Q: The target is the bacterial UPF0235 protein DSY81_09690: MELPVWAIAGSSRTEIGGVRDGSLIVRISSAPEKGKANRAIIDLLADVLELRKRDVVLMRGEHHRNKRMLLSGAQMHRVEQILRTSMELPDRPDKENG

The starting design is a 94-residue minibinder: NSSSSLSSEENLIKYGPAINLLLWGIFEVSEEEFDEIIEAAKDEKKAIEILRKLLRKYKKEKGKEALKEFLEEYKEYEDDDEEIEEIIEEIINQ

Folding the sequences together gives this model.
């Protein structure tokens, strides 16, 4: 399953930030250095989606905030359920981002 | 037609974690270079060749002991993929 991600580096904390325009907003507290940001995204997604880190692969967007992740694992239907619950919630009206 | 070959996604699932770790930990790659590597890794034979090439570069730049530590780190990601572990061990011992 491919998951489009919009990464926001340098945030105060690392967290899932909802869904915008079909992309999962992922905030990470590390600096936007290539390896650190991507590693933090993998770690967060694995934790939130109850996957192993090996089940999350960066396919595209190494240096861009618009990233594409490949998800796999034994419970892909459960991953989709978790994502739908988190991503289909209405955005918070506050959409002024950087 | 053969259904025995891994799909592009299955190859990336198998080889991608090691490739991601190597690219993040030790290499400066452009977005274009990253995309080319991932595209090539969709083919199993190319994925294995890429993995070997990256592992050899890792060993050359950081040393044999660092590659052994990488193997331990990789096991946290994919502790039941003996095929990939064997490739890493092979390069350690070259």
């Amino acid at each position: 399953m491919e998951l489009p991600v919009w990464a926001i580096a340098g945030s105060s904390r690392t967290e899932i930030g909802g869904v915008r325009d079909g992309s999962l907003i992922v905030r990470i507290s590390s600096a936007p250095e290539k390896g650190k940001a991507n590693r933090a995204i993998i770690d967060l997604l694995a934790d939130v989606l109850e996957l192993r880190k090996r089940d999350v692969v960066l396919m595209r967007g190494e240096h861009h905030r618009n990233k594409r992740m490949l998800l796999s694992g034994a419970q892909m239907h459960r991953v989709e359920q978790i994502l739908r619950t988190s991503m289909e919630l209405p955005d918070r009206p506050d959409k002024e981002n950087g | 037609n053969s259904s025995s070959s891994l799909s592009s996604e299955e190859n990336l699932i198998k080889y991608g974690p090691a490739i991601n770790l190597l690219l993040w930990g030790i290499f400066e790659v452009s977005e274009e270079e990253f995309d080319e590597i991932i595209e090539a890794a969709k083919d199993e034979k190319k994925a294995i060749e890429i993995l070997r090439k990256l592992l050899r570069k890792y060993k050359k730049e950081k040393g044999k002991e660092a590659l052994k530590e990488f193997l331990e780190e990789y096991k946290e990601y994919e502790d039941d993929d003996e095929e990939i572990e064997e490739i890493i061990e092979e390069i350690i011992n070259q």

Where do they meet?

A: All structures and binding effects here are computed predictions, not measurements. The binder's first helix lies across the target's nonpolar Val57, Leu58 and Leu70. Its second helix meets the target's Gly61 to His64 loop, while its fourth helix and the following loop face the target's basic Lys53 and Arg54.

Q: Could changing the binder's glutamate 9 to lysine and asparagine 20 to glycine weaken the interaction?

A: Yes, it likely does. In the first helix, Glu9 rests on target Leu70 near the like-charged Glu2, and Asn20 hydrogen-bonds to the backbone of target Leu58. Glycine lacks that side chain and tends to loosen helices, but the mutant cannot be reliably placed, and neither substitution is isolated.

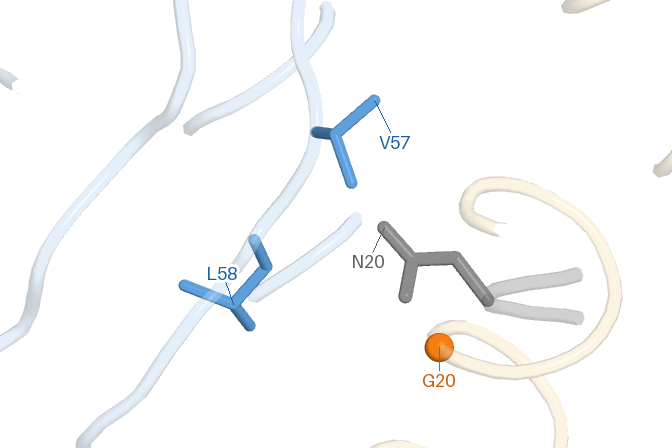
Asparagine 20 to glycine beside Val57 and Leu58, with the old side chain gray, the new residue orange and target residues blue. Here and below, any dashes link polar atoms that lie close in one sampled model; the description keeps to bonds found in a majority of the models.

Q: Can a mutant with glutamate 31 to serine and tyrosine 77 to arginine out-bind the starting design?

A: No, it is predicted to fall short. Glu31, in the second helix, hydrogen-bonds to the backbone of target Gly61, Glu62 and His63, while Tyr77, in the fourth, lies against target Lys53 and Arg54. The new contacts are uncertain; serine may be too short, or arginine may be repelled.

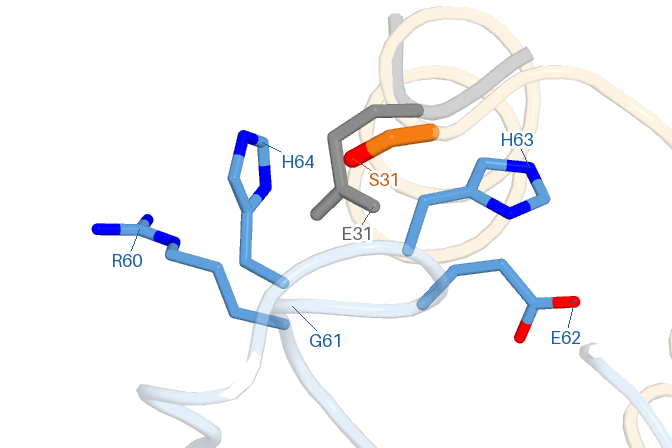
Glutamate 31 to serine, overlaid on the earlier pose, beside target Arg60 through His64.

Q: Compared with the start, do tryptophan 24 to lysine and glutamate 31 to histidine improve binding?

A: No, predicted binding declines, and no dependable pose emerges. The first helix's Trp24 covers target Gly35, Asn38, Arg39, Ile42 and Leu58. Lysine would bring positive charge near Arg39, and histidine may not reproduce Glu31's hydrogen bonds.

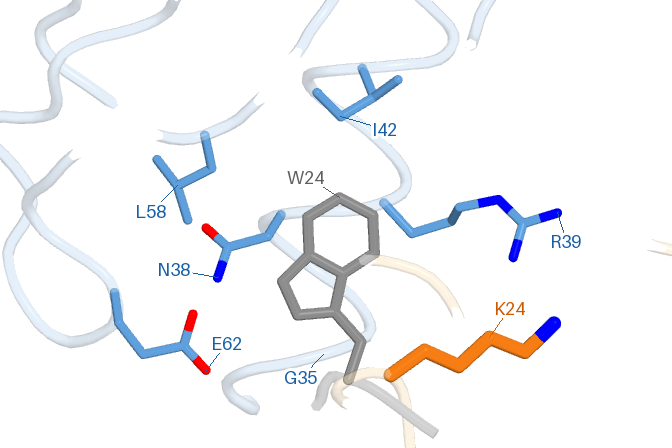
Tryptophan 24 to lysine, overlaid on the earlier pose, near target Gly35, Arg39, Ile42 and Leu58.

Q: Imagine changing only glutamate 78 to aspartate. How would affinity compare?

A: It is predicted to be higher, making this the current lead. Either acid at this loop position forms a salt bridge with target Arg54. The shorter one may draw the loop closer, since binder Tyr77 gains a backbone-to-backbone hydrogen bond with Arg54, and binder Asp80 pairs with target Arg52.

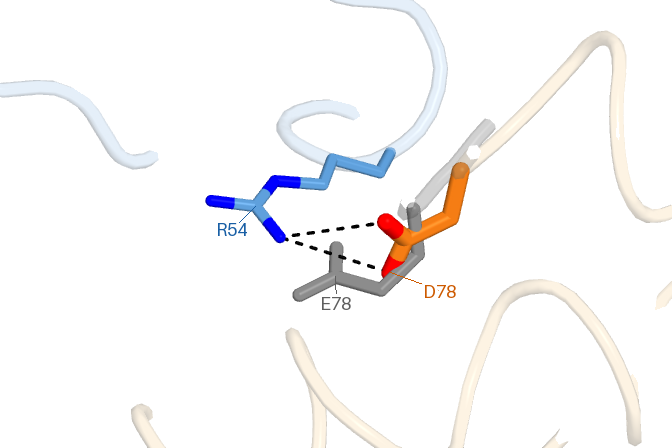
Glutamate 78 to aspartate beside target Arg54.

Q: Do isoleucine 13 to glutamate and phenylalanine 27 to asparagine improve complementarity?

A: No, modelled binding worsens greatly, with no clear placement. Ile13, in the first helix, touches target Asp55, Leu70 and Ser72, whereas the loop residue Phe27 has no stable partner. An acid between a leucine and another acid is plausibly costly, though the substitutions are not separated.

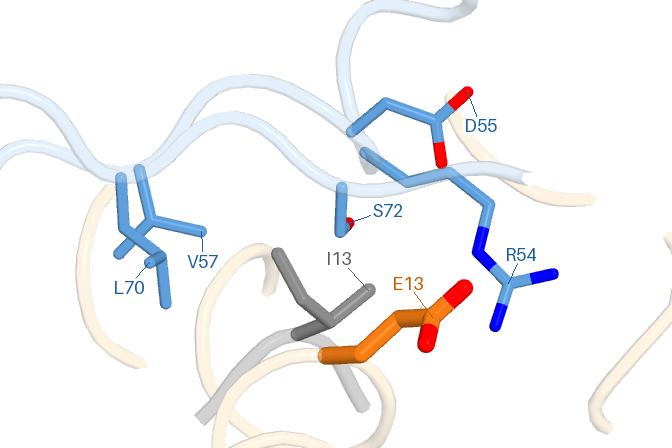
Isoleucine 13 to glutamate near target Asp55, Leu70 and Ser72.

Q: Does the mutant with tryptophan 24 to alanine and phenylalanine 27 to proline show enhanced affinity?

A: Yes, predicted affinity is enhanced, and both substitutions join Asp78 in the current lead. Of tryptophan's target contacts, Ala24 keeps only Gly35, and Pro27 grazes target His63. However, binder Asn20 now nestles against target Ile42 and Leu58, and binder Phe34 against Met59. Less bulk may let the helix settle, or proline may stiffen the loop.

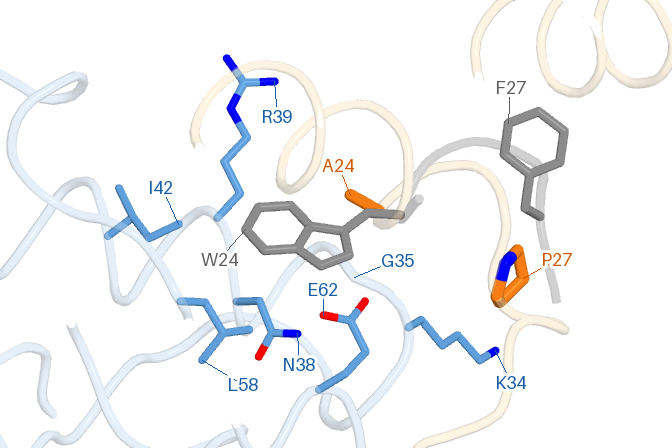
Tryptophan 24 to alanine and phenylalanine 27 to proline near target Lys34, Gly35, Arg39 and Ile42.

Q: Could proline 17 to phenylalanine and phenylalanine 34 to arginine weaken the interaction?

A: Yes, likely by a lot. Pro17, in the first helix, sits against target Arg54 and Val57; Phe34, in the second, covers target Leu58, Met59, Arg60 and Glu62. The mutant's pose is unresolved, but a large ring could crowd the former spot, and a charge could spoil the latter's nonpolar packing.

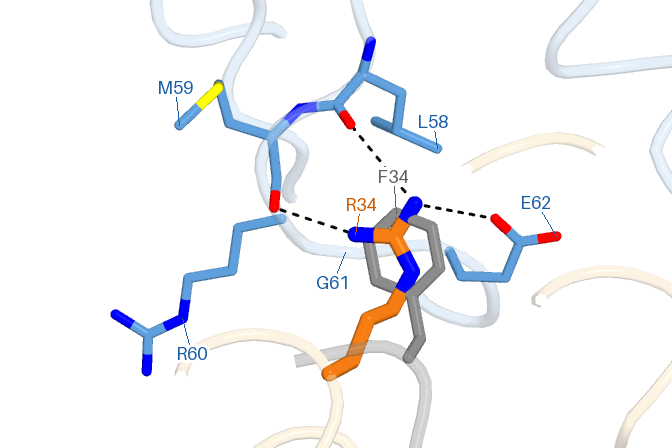
Phenylalanine 34 to arginine beside target Leu58 through Glu62.

Q: Can the glutamate 73 to leucine mutant out-bind the current lead?

A: No, it is predicted to fall far short. In the current lead, the fourth helix's Glu73 forms a salt bridge with target Arg39. Leucine cannot, but without a trustworthy pose it is unclear whether that explains the drop.

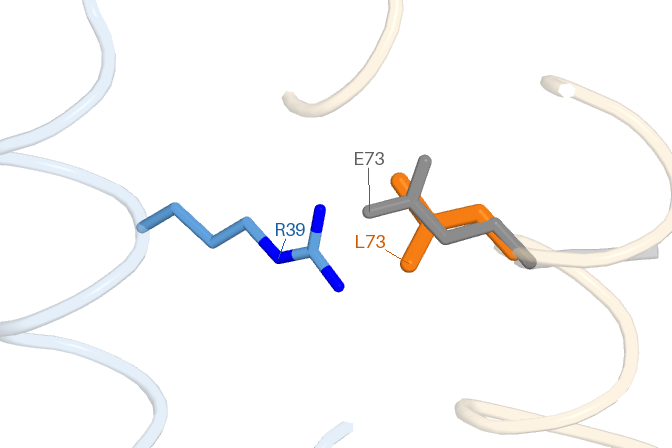
Glutamate 73 to leucine, overlaid on the earlier pose, beside target Arg39.

Q: Against the current lead, do leucine 12 to isoleucine and isoleucine 13 to valine improve binding?

A: No, computed binding is on a par, so neither is kept. Position 12 extends its target contacts from Leu70 to include Val57 and Met59, while position 13 loses Leu70 and keeps Ser72. Binder Pro27 also gains target Lys34. These similar nonpolar side chains seem merely to redistribute the packing.

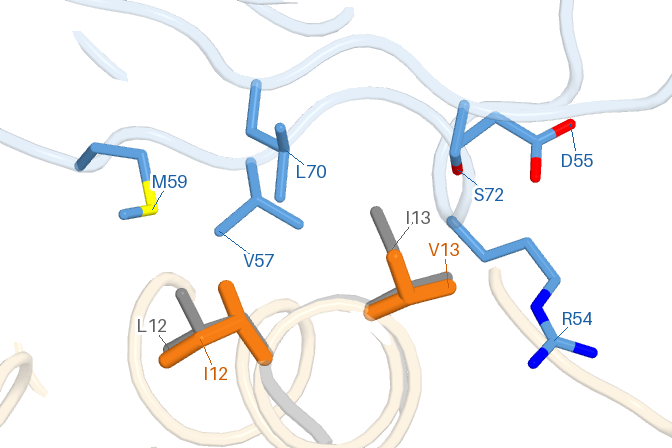
Leucine 12 to isoleucine and isoleucine 13 to valine near target Val57, Met59, Leu70 and Ser72.

Q: Imagine leucine 23 to histidine together with glutamate 73 to aspartate. How would affinity compare?

A: It is expected to be much lower. His23, in the first helix, leans on target Glu62, which leucine only brushes, but the shorter Asp73 loses the Arg39 salt bridge. Although binder Tyr77 gains a hydrogen bond to Arg39, binder Asn20 leaves target Ile42 and binder Asp80 loses a salt bridge with Arg54, suggesting a wider shift.

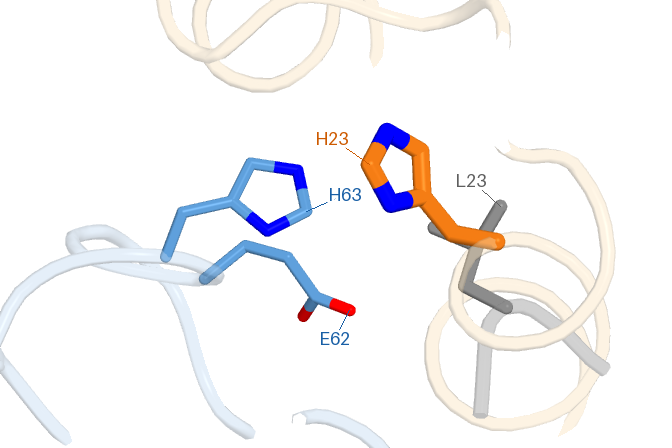
Leucine 23 to histidine beside target Glu62 and His63.

Q: Do leucine 12 to lysine and aspartate 78 to glutamine improve the fit?

A: No, predicted binding worsens sharply, leaving no convincing arrangement. Lysine puts a charge where Leu12 meets target Leu70, and neutral glutamine cannot keep the salt bridge to target Arg54. Either could be responsible.

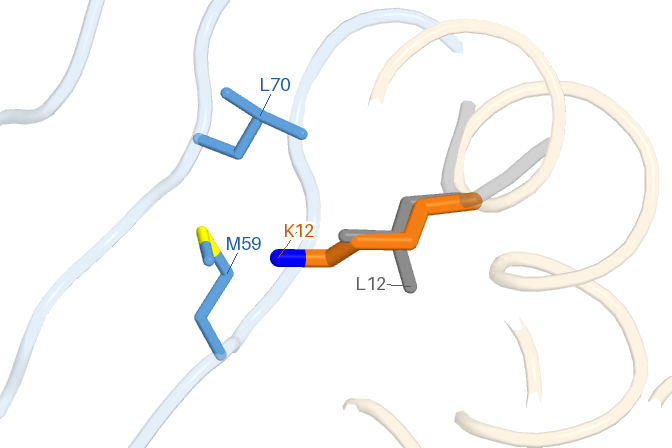
Leucine 12 to lysine, overlaid on the earlier pose, near target Met59 and Leu70.

Q: Does proline 17 to lysine enhance affinity over the current lead?

A: No, modelled affinity is greatly diminished. Lysine hydrogen-bonds to the backbone of target Lys53 and Val56 but gives up proline's contact with Val57. It also lies against Lys53 and Arg54, where like charges may outweigh the new bonds.

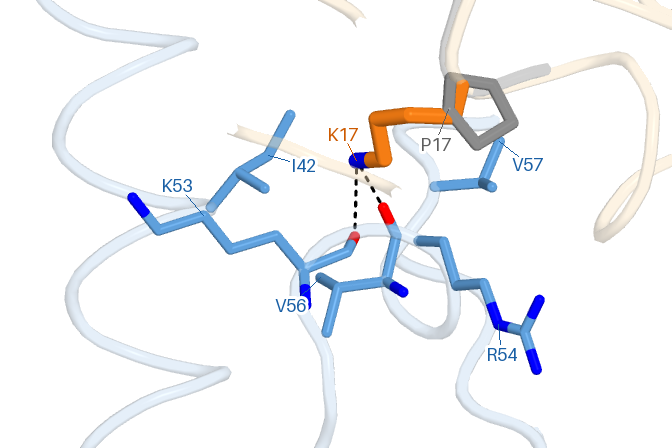
Proline 17 to lysine among target Lys53, Arg54, Val56 and Val57.

Q: Could alanine 24 to leucine weaken the interaction?

A: Yes, it likely does. Leucine reaches target Arg39 as well as Gly35, yet binder Asn20 loses target Ile42, and binder Asp80 its salt bridge with Arg54. Bulk here may prop the helix away from the target.

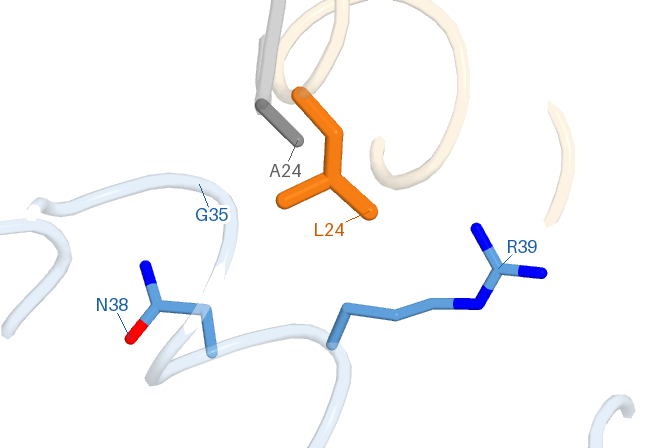
Alanine 24 to leucine near target Gly35, Asn38 and Arg39.

Q: Can the glutamate 73 to arginine mutant out-bind the current lead?

A: No, it falls far short in the prediction. The acid paired with target Arg39 becomes another positive charge. Repulsion is plausible, although the mutant's contacts are too uncertain to show it.

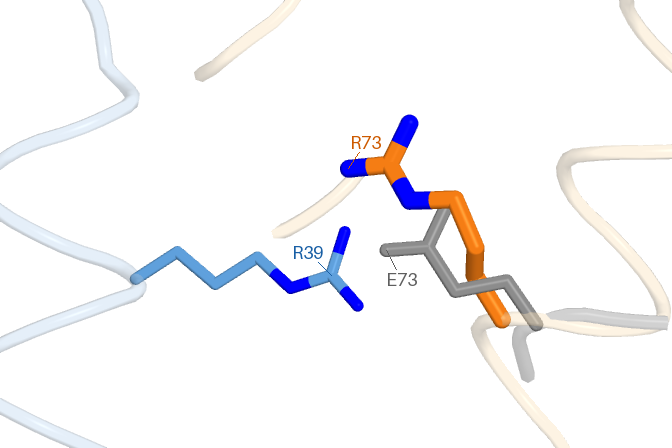
Glutamate 73 to arginine, overlaid on the earlier pose, beside target Arg39.

Q: Compared with the current lead, do isoleucine 13 to valine and aspartate 78 to glutamate improve binding?

A: No, predicted binding declines. Val13 only skims the target's Leu70 and Ser72, where isoleucine sits firmly. Glu78 still pairs with target Arg54, and binder Asp79 gains a salt bridge with Arg52. Looser packing may contribute, as may undoing the earlier gain from aspartate.

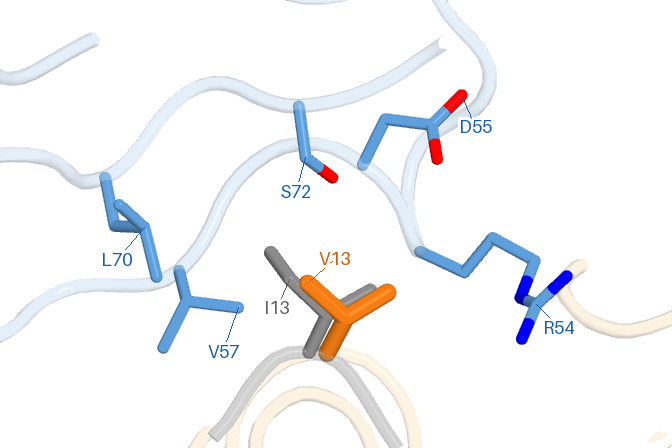
Isoleucine 13 to valine near target Val57, Leu70 and Ser72.

Q: Imagine isoleucine 50 to valine together with glutamate 73 to leucine. How would affinity compare?

A: It is predicted to be higher, and both substitutions are kept. Position 50, in the third helix, has no lasting target contact before or after, and Leu73 trades the Arg39 salt bridge for a glancing touch. Since Leu73 alone fares far worse, Val50 matters in this combination, perhaps through internal packing. The contacts do not explain the gain.

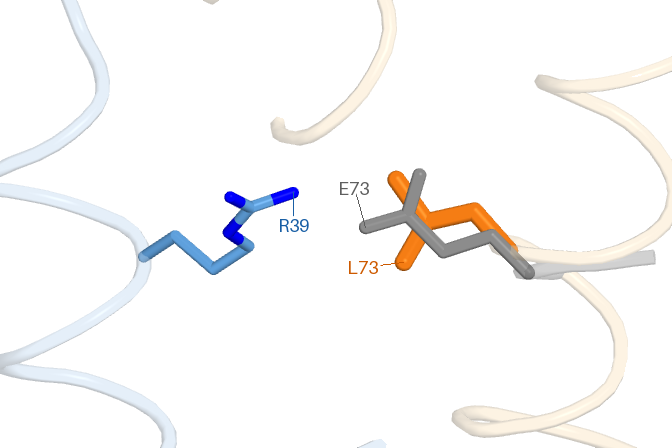
Glutamate 73 to leucine beside target Arg39.

Q: Which design is best overall?

A: That last mutant, carrying Ala24, Pro27, Val50, Leu73 and Asp78, is predicted to bind far better than the start, with a confidently modelled interface: NSSSSLSSEENLIKYGPAINLLLAGIPEVSEEEFDEIIEAAKDEKKAIEVLRKLLRKYKKEKGKEALKEFLELYKEYDDDDEEIEEIIEEIINQ

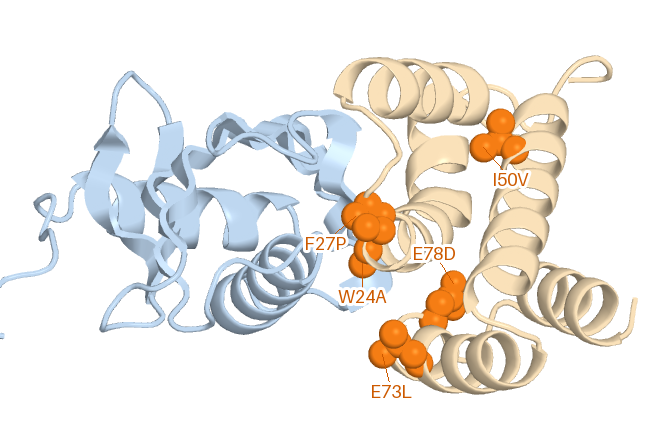
The final complex, with the target pale blue, the binder pale orange and side chains that differ from the start as orange spheres.

Q: What does this target want from a binder?

A: The predictions favor nonpolar side chains at binder positions 12, 13 and 34, with compact Pro17, over the target's Val57 to Met59 and Leu70. They favor keeping Asn20 and Glu31, which hydrogen-bond to the target backbone, and Tyr77 with a short acid at 78 by target Arg54. Small alanine suits position 24, accompanied by Pro27. Several of these preferences rest on paired substitutions.

They disfavor charges at 12, 13 and 34, lysine or leucine at 24, and positive residues at 17, 73 or 77, which face the target's basic side chains. At 73 they favor glutamate alongside Ile50, and leucine only together with Val50.